# Fitting a nanobody to a cystatin domain of kininogen-1

This site on a kininogen-type cystatin domain of kininogen-1 posed a mixed chemical problem. Hydrophobic side chains lay among acids and bases, so a binder had to cover nonpolar surface without burying unpaired charges.

Target sequence: CNDKDLFKAVDAALKKYNSQNQSNNQFVLYRITEATKTVGSDTFYSFKYEIKEGDCPVQSGKTWQDCEYKDAAKAATGECTATVGKRSSTKFSVATQTCQITPAE

Starting nanobody (VHH): QWQLVESGGGLVQAGGSLRLSCTASGFTISKSLVGWYRQTAGNEREWVAFIFGKRFTEYADSVKGRFTISRDNAKNTVYLQMNSLKPEDTAVYYCAASDLDDDYDDHWGQGTPVTVSS

Backbone model:
Amino acid sequence: CNDKDLFKAVDAALKKYNSQNQSNNQFVLYRITEATKTVGSDTFYSFKYEIKEGDCPVQSGKTWQDCEYKDAAKAATGECTATVGKRSSTKFSVATQTCQITPAE
Amino acid sequence: QWQLVESGGGLVQAGGSLRLSCTASGFTISKSLVGWYRQTAGNEREWVAFIFGKRFTEYADSVKGRFTISRDNAKNTVYLQMNSLKPEDTAVYYCAASDLDDDYDDHWGQGTPVTVSS
């Protein structure tokens, strides 16, 4: 498995999630828990990943890579499943994504 | 214009330590997927470690527990701390960055040689 392309796929999925979610802050990658690569006429990455609410406002101009996690007691968390298609060495398209968010206590 | 420069390589005795540096110019390392690779003559480059975001790191099994990847955003630099070095770690070490703010273009440094003597 090409770990570099998996990470690009995860970045694409998380950026799409952050662009669409209604939260005040960006969510930040915490862990990738399952990943498979399917090679056919197109290459797809299917994976599960965990996210935690970060300290960057969604309108800050930053992306999740620049953010720290919020304090654990105040941070929402999420578990996501995604499938991302590799269109080229530089282009990744999110085909599906479902995230379940647990609010902060 | 975009450039990665590795440094810190050299000759070291087995059991010793080295810290490699990979400094970026023309782009922001904190917004990149950065990896270290190594290569011996006649072989393909071998992945060693990745850093992704502020805290996500992964390592090849052959270096887990001995190597640590880290990042200093103020210096736009990624480090590879190599401890408990073995002769098998002898290689030219390359850093590579994928820019995550644009298309996922890859950039490679020129490499820094590391020799571990027995």

None of these binders was made or assayed; all structures and outcomes were computed. Numbering is sequential along each chain, and residues belong to the binder unless marked as the target's. Each mutant was built from and compared with the best design so far, called the reference.

## CDR3 and position 50

The first mutant had tryptophan in place of Leu100, tyrosine in place of Asp103, and glutamine in place of both Tyr104 and Asp105. The starting design had no reliable pose from which to read contacts. Predicted binding to the target was lower. The mutant could not be placed reliably either, leaving the loss unexplained.

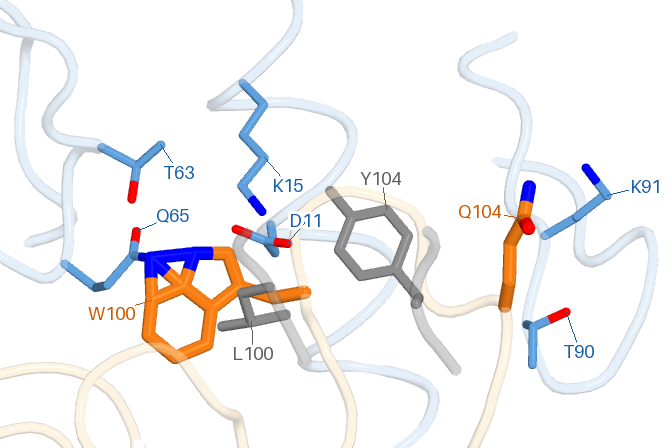
Glutamine at 104 and tryptophan at 100 near target Asp11, Lys15 and Thr90, with the old binder overlaid on the new pose (old side chains gray, new orange, target blue). Each close-up shows one of several predicted models, with close polar atoms joined by dashes; some don't hold up in repeat predictions, and the text doesn't count them.

Next came methionine in place of Phe50 in CDR2 and threonine in place of Asp101 in CDR3. This mutant was expected to bind more strongly, and it became the reference. A pose emerged, with Met50 against the helical target residue Phe7 and Thr101 grazing target Lys15. A slimmer side chain may have fitted better beside that ring, although neither change was tried alone.

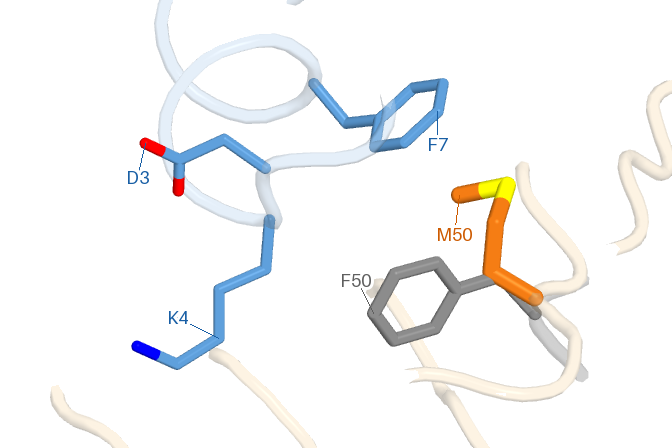
Methionine in place of Phe50, near target Asp3, Lys4 and Phe7.

Arginine went in place of Ser32, which had no stable contact, and glutamate in place of Thr101, beside target Lys15. The pair was modelled as strongly affinity-reducing. No dependable pose remained to show which change was responsible.

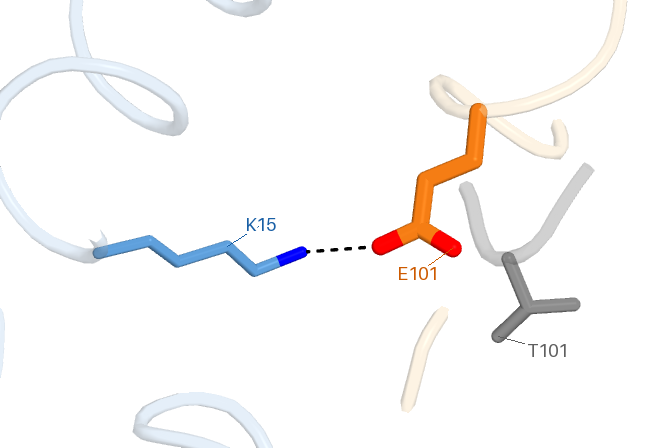
Glutamate in place of Thr101 near target Lys15, with the old binder overlaid on the new pose.

## CDR2 and its neighbouring loops

Another mutant put arginine in place of Lys31, phenylalanine in place of Met50 and valine in place of Phe56. Lys31 had formed a salt bridge with target Asp66, Met50 had met target Phe7, and Phe56 had covered both that ring and the target strand from Leu29 to Ile32. Computed binding suffered. Arg31 kept the bridge and Phe50 spread onto target Asp3 and Lys4, but Val56 reached only target Leu29 and Tyr30. Valine was probably too short to span helix and strand.

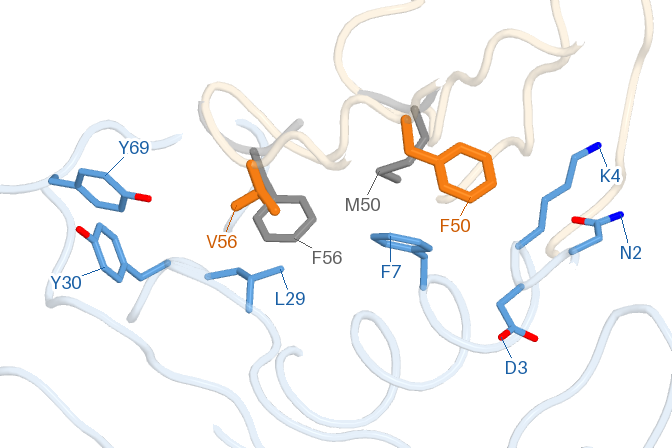
Valine at 56 and phenylalanine at 50, near target Lys4, Phe7, Leu29 and Tyr30.

Valine in place of Leu33 came with tryptophan in place of Lys54 and aspartate in place of Tyr104. Leu33 had touched target Phe7, while Lys54 had hydrogen-bonded to the backbone of target Asp66 and paired with target Glu68. Tyr104 had nestled among target Lys8, Asp11, Thr90 and Phe92. These changes rendered the binder far less potent in the prediction, with no clear pose. Losing the lysine's charge or the tyrosine's ring could each have contributed.

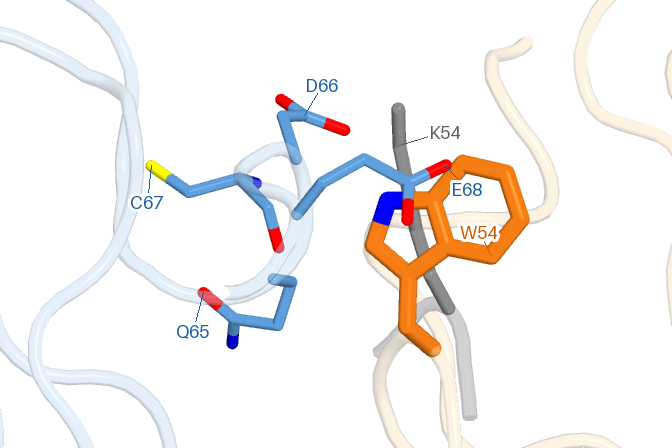
Tryptophan in place of Lys54, beside target Asp66, Cys67 and Glu68.

Tryptophan in place of Lys54 returned, with arginine in place of Ser30, glycine in place of Leu100 and glutamate in place of Tyr104. Ser30 had brushed target Gln65 and Asp66, and Leu100 had rested on target Asp11 and Gln65. Predicted binding was much lower, and the pose was uncertain. Glycine may have loosened CDR3, and an acid at 104 may have been repelled by target Asp11, the tyrosine's hydrogen-bond partner.

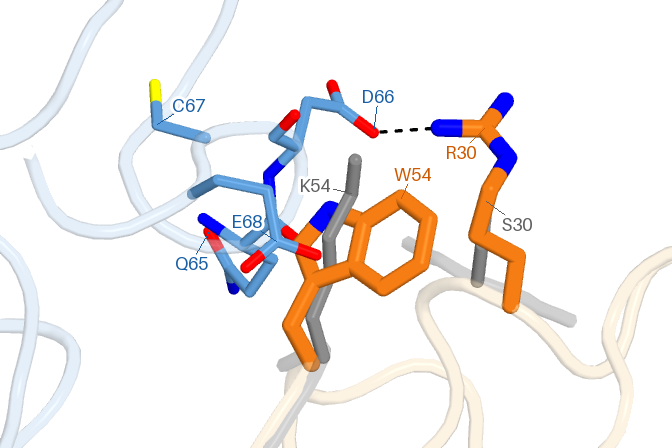
Tryptophan at 54 and arginine at 30, near target Gln65 through Glu68.

Leucine in place of both Ile29 and Lys54 accompanied phenylalanine in place of Met50 and glutamate in place of Tyr104. Of the old residues, only Ile29 had lacked a lasting target contact. The mutant was expected to bind more weakly than the reference. It had no trustworthy pose, though it again removed the lysine and tyrosine that appeared to hold separate parts of the site.

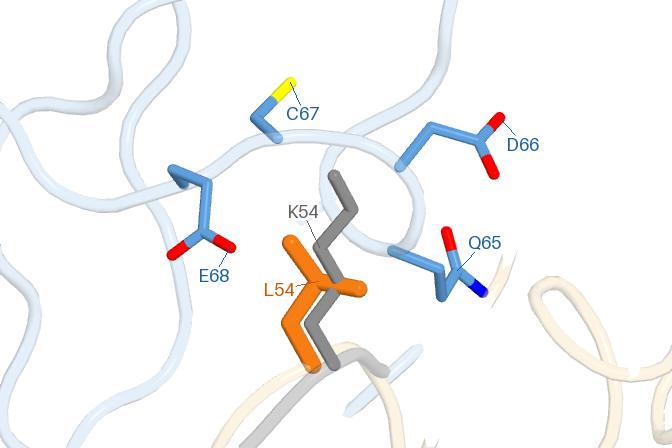
Leucine in place of Lys54, beside target Asp66 and Glu68.

## Around the target's lysines and loops

Phenylalanine in place of Ser98 was paired with glutamate in place of Thr101. The old residues had only skimmed target Lys8 and Lys15, respectively. The combination was computed to be sharply affinity-reducing and gave no settled pose. A large ring at the base of CDR3 may have been hard to accommodate.

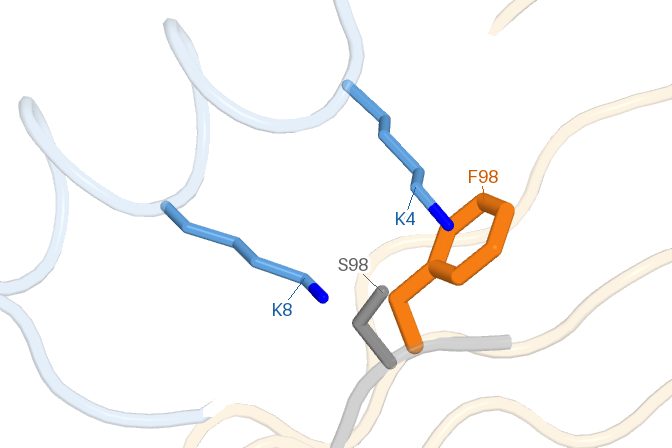
Phenylalanine in place of Ser98, near target Lys4 and Lys8.

Phenylalanine in place of Ser98 was then combined with histidine in place of Arg55, which had paired with target Glu68 and leaned on target Tyr69. Modelled binding suffered, and the pose was unresolved. Histidine, shorter and mostly neutral, would presumably replace that salt bridge poorly, but its effect was not isolated.

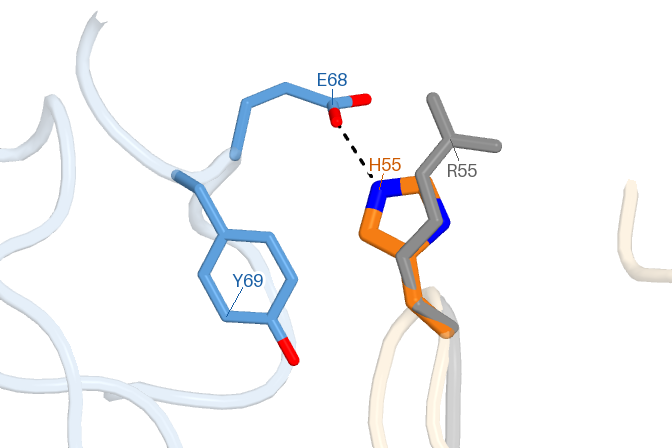
Histidine in place of Arg55, beside target Glu68 and Tyr69.

The next mutant carried tyrosine in place of Ser30, valine in place of Met50 and lysine in place of Asp103. Ser30 had lain near target Asp66, Met50 had touched target Phe7, and Asp103 had formed a salt bridge with target Lys91. The changes rendered the binder more potent in the prediction, making this the new reference. Val50 kept contact with target Phe7, and framework Trp47 joined it, perhaps because valine left room. Tyr30 and Lys103 made only glancing contacts, and the bridges to target Asp66 and Lys91 disappeared, so the contacts explained the gain only partly.

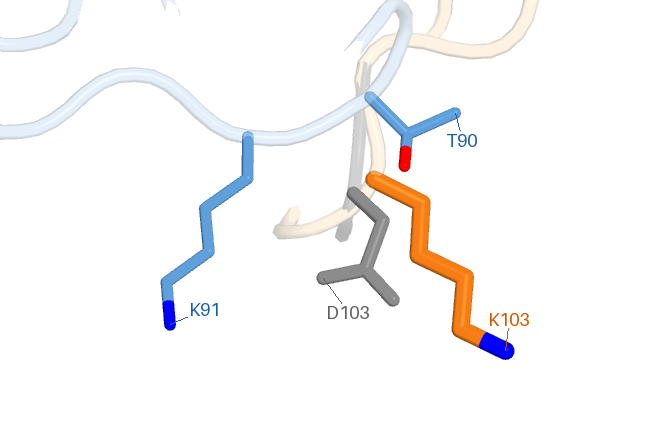
Lysine in place of Asp103, near target Thr90 and Lys91.

## Facing target Phe7 and Asp66

Arginine in place of Lys31 came with phenylalanine in place of both Val50 and Ser98, and glutamate in place of Thr101. Apart from Val50 on target Phe7, the old residues had made only light contact. Predicted binding was far lower. Arg31 and Glu101 formed salt bridges with target Asp66 and Lys15, but Trp47 left target Phe7, and Leu100 lost its backbone hydrogen bond to target Lys15. The added rings plausibly shifted the binder at a cost that the new bridges could not repay.

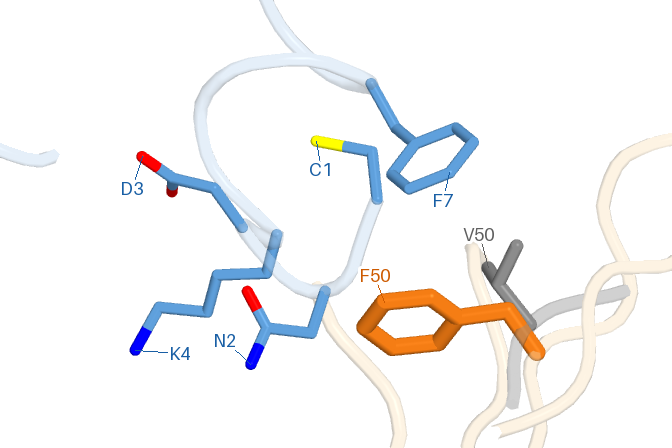
Phenylalanine in place of Val50, near target Asn2, Lys4 and Phe7.

Asparagine went in place of Lys31, near target Asp66, with tryptophan in place of Val50 and glutamine in place of Phe56, both on target Phe7. Much weaker binding than the reference was expected. Asn31 hydrogen-bonded to target Thr63 and Asp66, but Gln56 retained only target Ile32. Trp50 reached the target's N-terminal residues, and Trp47 again left target Phe7. Crowding at 50 and lost hydrophobic cover at 56 were both plausible causes.

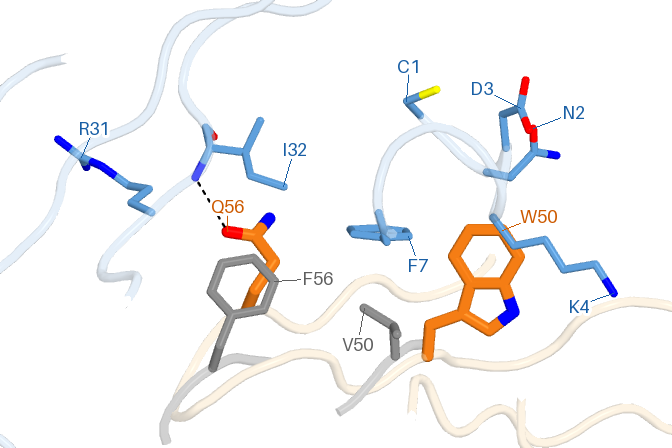
Glutamine at 56 and tryptophan at 50, near target Lys4, Phe7, Arg31 and Ile32.

Arginine in place of Lys31 was next combined with methionine in place of Phe52 and glutamate in place of both Thr101 and Asp102. Phe52 had lain against target Phe7, Leu29 and Trp64, while the others had grazed target Asp66, Lys15 and Thr90. The set was modelled as affinity-enhancing and became the reference. Arg31 formed a salt bridge with target Asp66, Met52 kept target Phe7 and Trp64, and both glutamates stayed peripheral. The bridge may have helped now that no bulky additions accompanied it. Evidently, Glu101 could be tolerated.

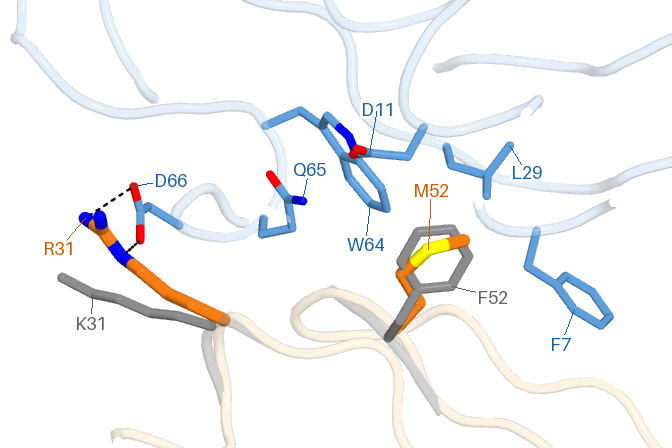
Methionine at 52 and arginine at 31, near target Phe7, Leu29, Trp64 and Asp66.

## Across the CDR2 and CDR3 surface

Phenylalanine in place of Val50 and valine in place of Phe56 swapped two side chains that had shared target Phe7. Computed binding suffered badly. Phe50 extended to target Asn2 and Lys4, while Val56 held only target Leu29. With composition unchanged, the ring's location seemed to matter more than overall hydrophobicity.

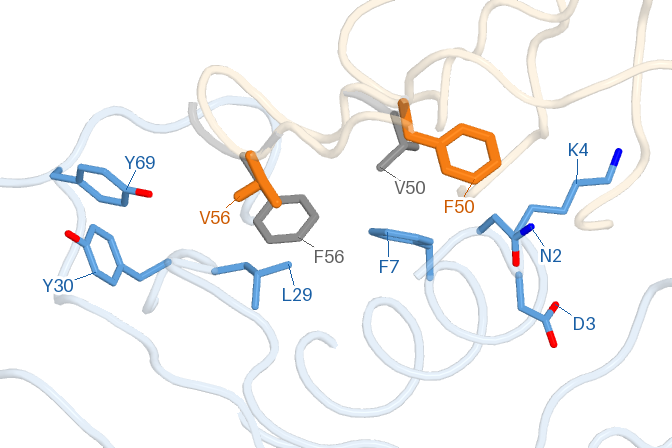
Valine at 56 and phenylalanine at 50, near target Asn2, Lys4, Phe7 and Leu29.

Arginine in place of both Met52 and Lys54 came with tryptophan in place of Ser98 and glutamine in place of Leu100. In that order, the old residues had met target Phe7 and Trp64, the target's acidic loop, target Lys4 and Lys8 lightly, and target Asp11 and Gln65. The changes rendered the binder far less potent in the model, without a credible pose. Charge against the aromatic patch or bulk at 98 might have been responsible.

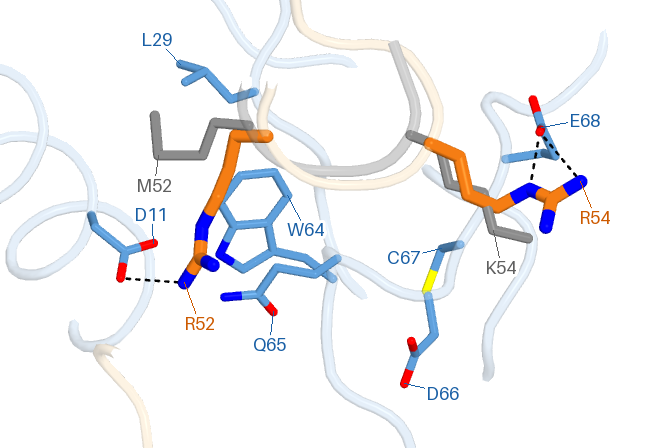
Arginines at 54 and 52, near target Leu29, Trp64, Asp66 and Glu68.

Valine in place of Phe56 was joined by phenylalanine in place of Ser98 and glycine in place of Asp99. Phe56 had spanned the target's helix and strand, Ser98 had skimmed its lysines, and Asp99 had made no consistent contact. Predicted binding was much lower. Phe98 met target Lys4 and the Gly99 backbone hydrogen-bonded to target Lys8, but Val56 lost target Phe7, Arg31 and Ile32. The binder's Arg31 also lost its salt bridge. The new contacts apparently could not replace the old.

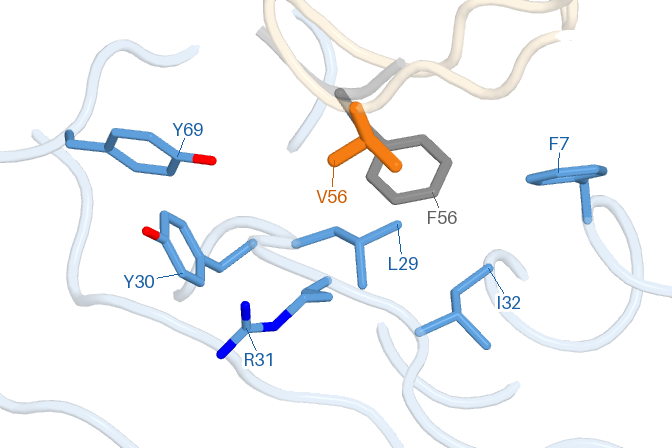
Valine in place of Phe56, near target Phe7 and Leu29 through Ile32.

A further mutant had leucine in place of Met52, phenylalanine in place of Ser98, aspartate in place of Lys103 and glycine in place of Tyr104. Met52 and Ser98 had sat as before, Lys103 had touched target Thr90, and Tyr104 had lain between the target's helix and its Phe92. Binding was expected to be far weaker than the reference. Leu52 kept only target Trp64, Phe98 met target Lys4, and Asp103 and Gly104 merely brushed target Thr90. Losing the tyrosine's packing and hydrogen bonds was a likely contributor.

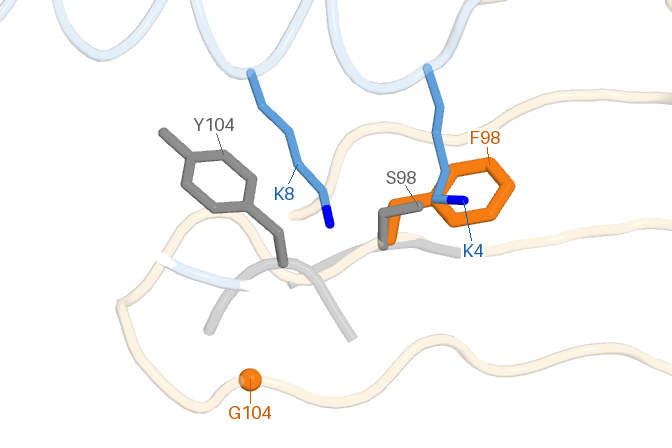
Glycine at 104 and phenylalanine at 98 with target Lys4 and Lys8, the old binder overlaid on the new pose.

## The whole interface

The best design carried Tyr30, Arg31, Val50, Met52, Glu101, Glu102 and Lys103. It had a confidently modelled interface and was predicted to bind far better than the start.

Final sequence: QWQLVESGGGLVQAGGSLRLSCTASGFTIYRSLVGWYRQTAGNEREWVAVIMGKRFTEYADSVKGRFTISRDNAKNTVYLQMNSLKPEDTAVYYCAASDLEEKYDDHWGQGTPVTVSS

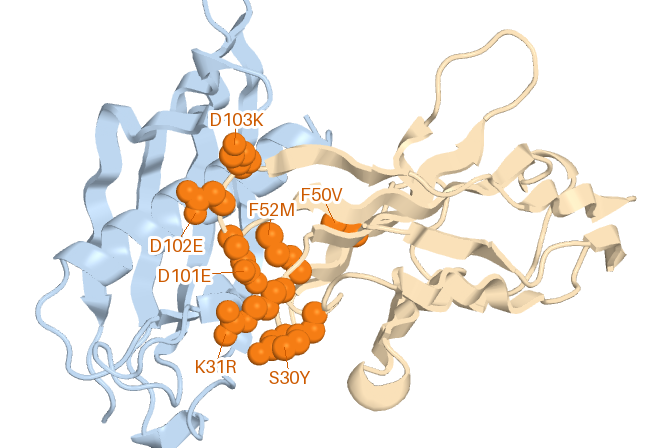
The final complex, with the target pale blue, the binder pale orange and side chains that differ from the start as orange spheres.

The predictions favored a hydrophobic cluster around target Phe7: Leu33, Trp47, a compact residue at 50, methionine at 52, and a ring at 56 that also reached the target strand. Basic side chains at 31, 54 and 55 suited target Asp66 and Glu68. In CDR3, Leu100 and Tyr104 supplied packing and hydrogen bonds along the target helix, while Asp106 paired with target Lys4 and Lys8.

The predictions disfavored mutants with aromatic bulk at 50 or 98, a small or polar residue at 56, or replacements for Lys54, Leu100 or Tyr104. Because changes always came in groups, these preferences remained inferences. Extra salt bridges and hydrogen bonds did not rescue mutants that disturbed the central packing.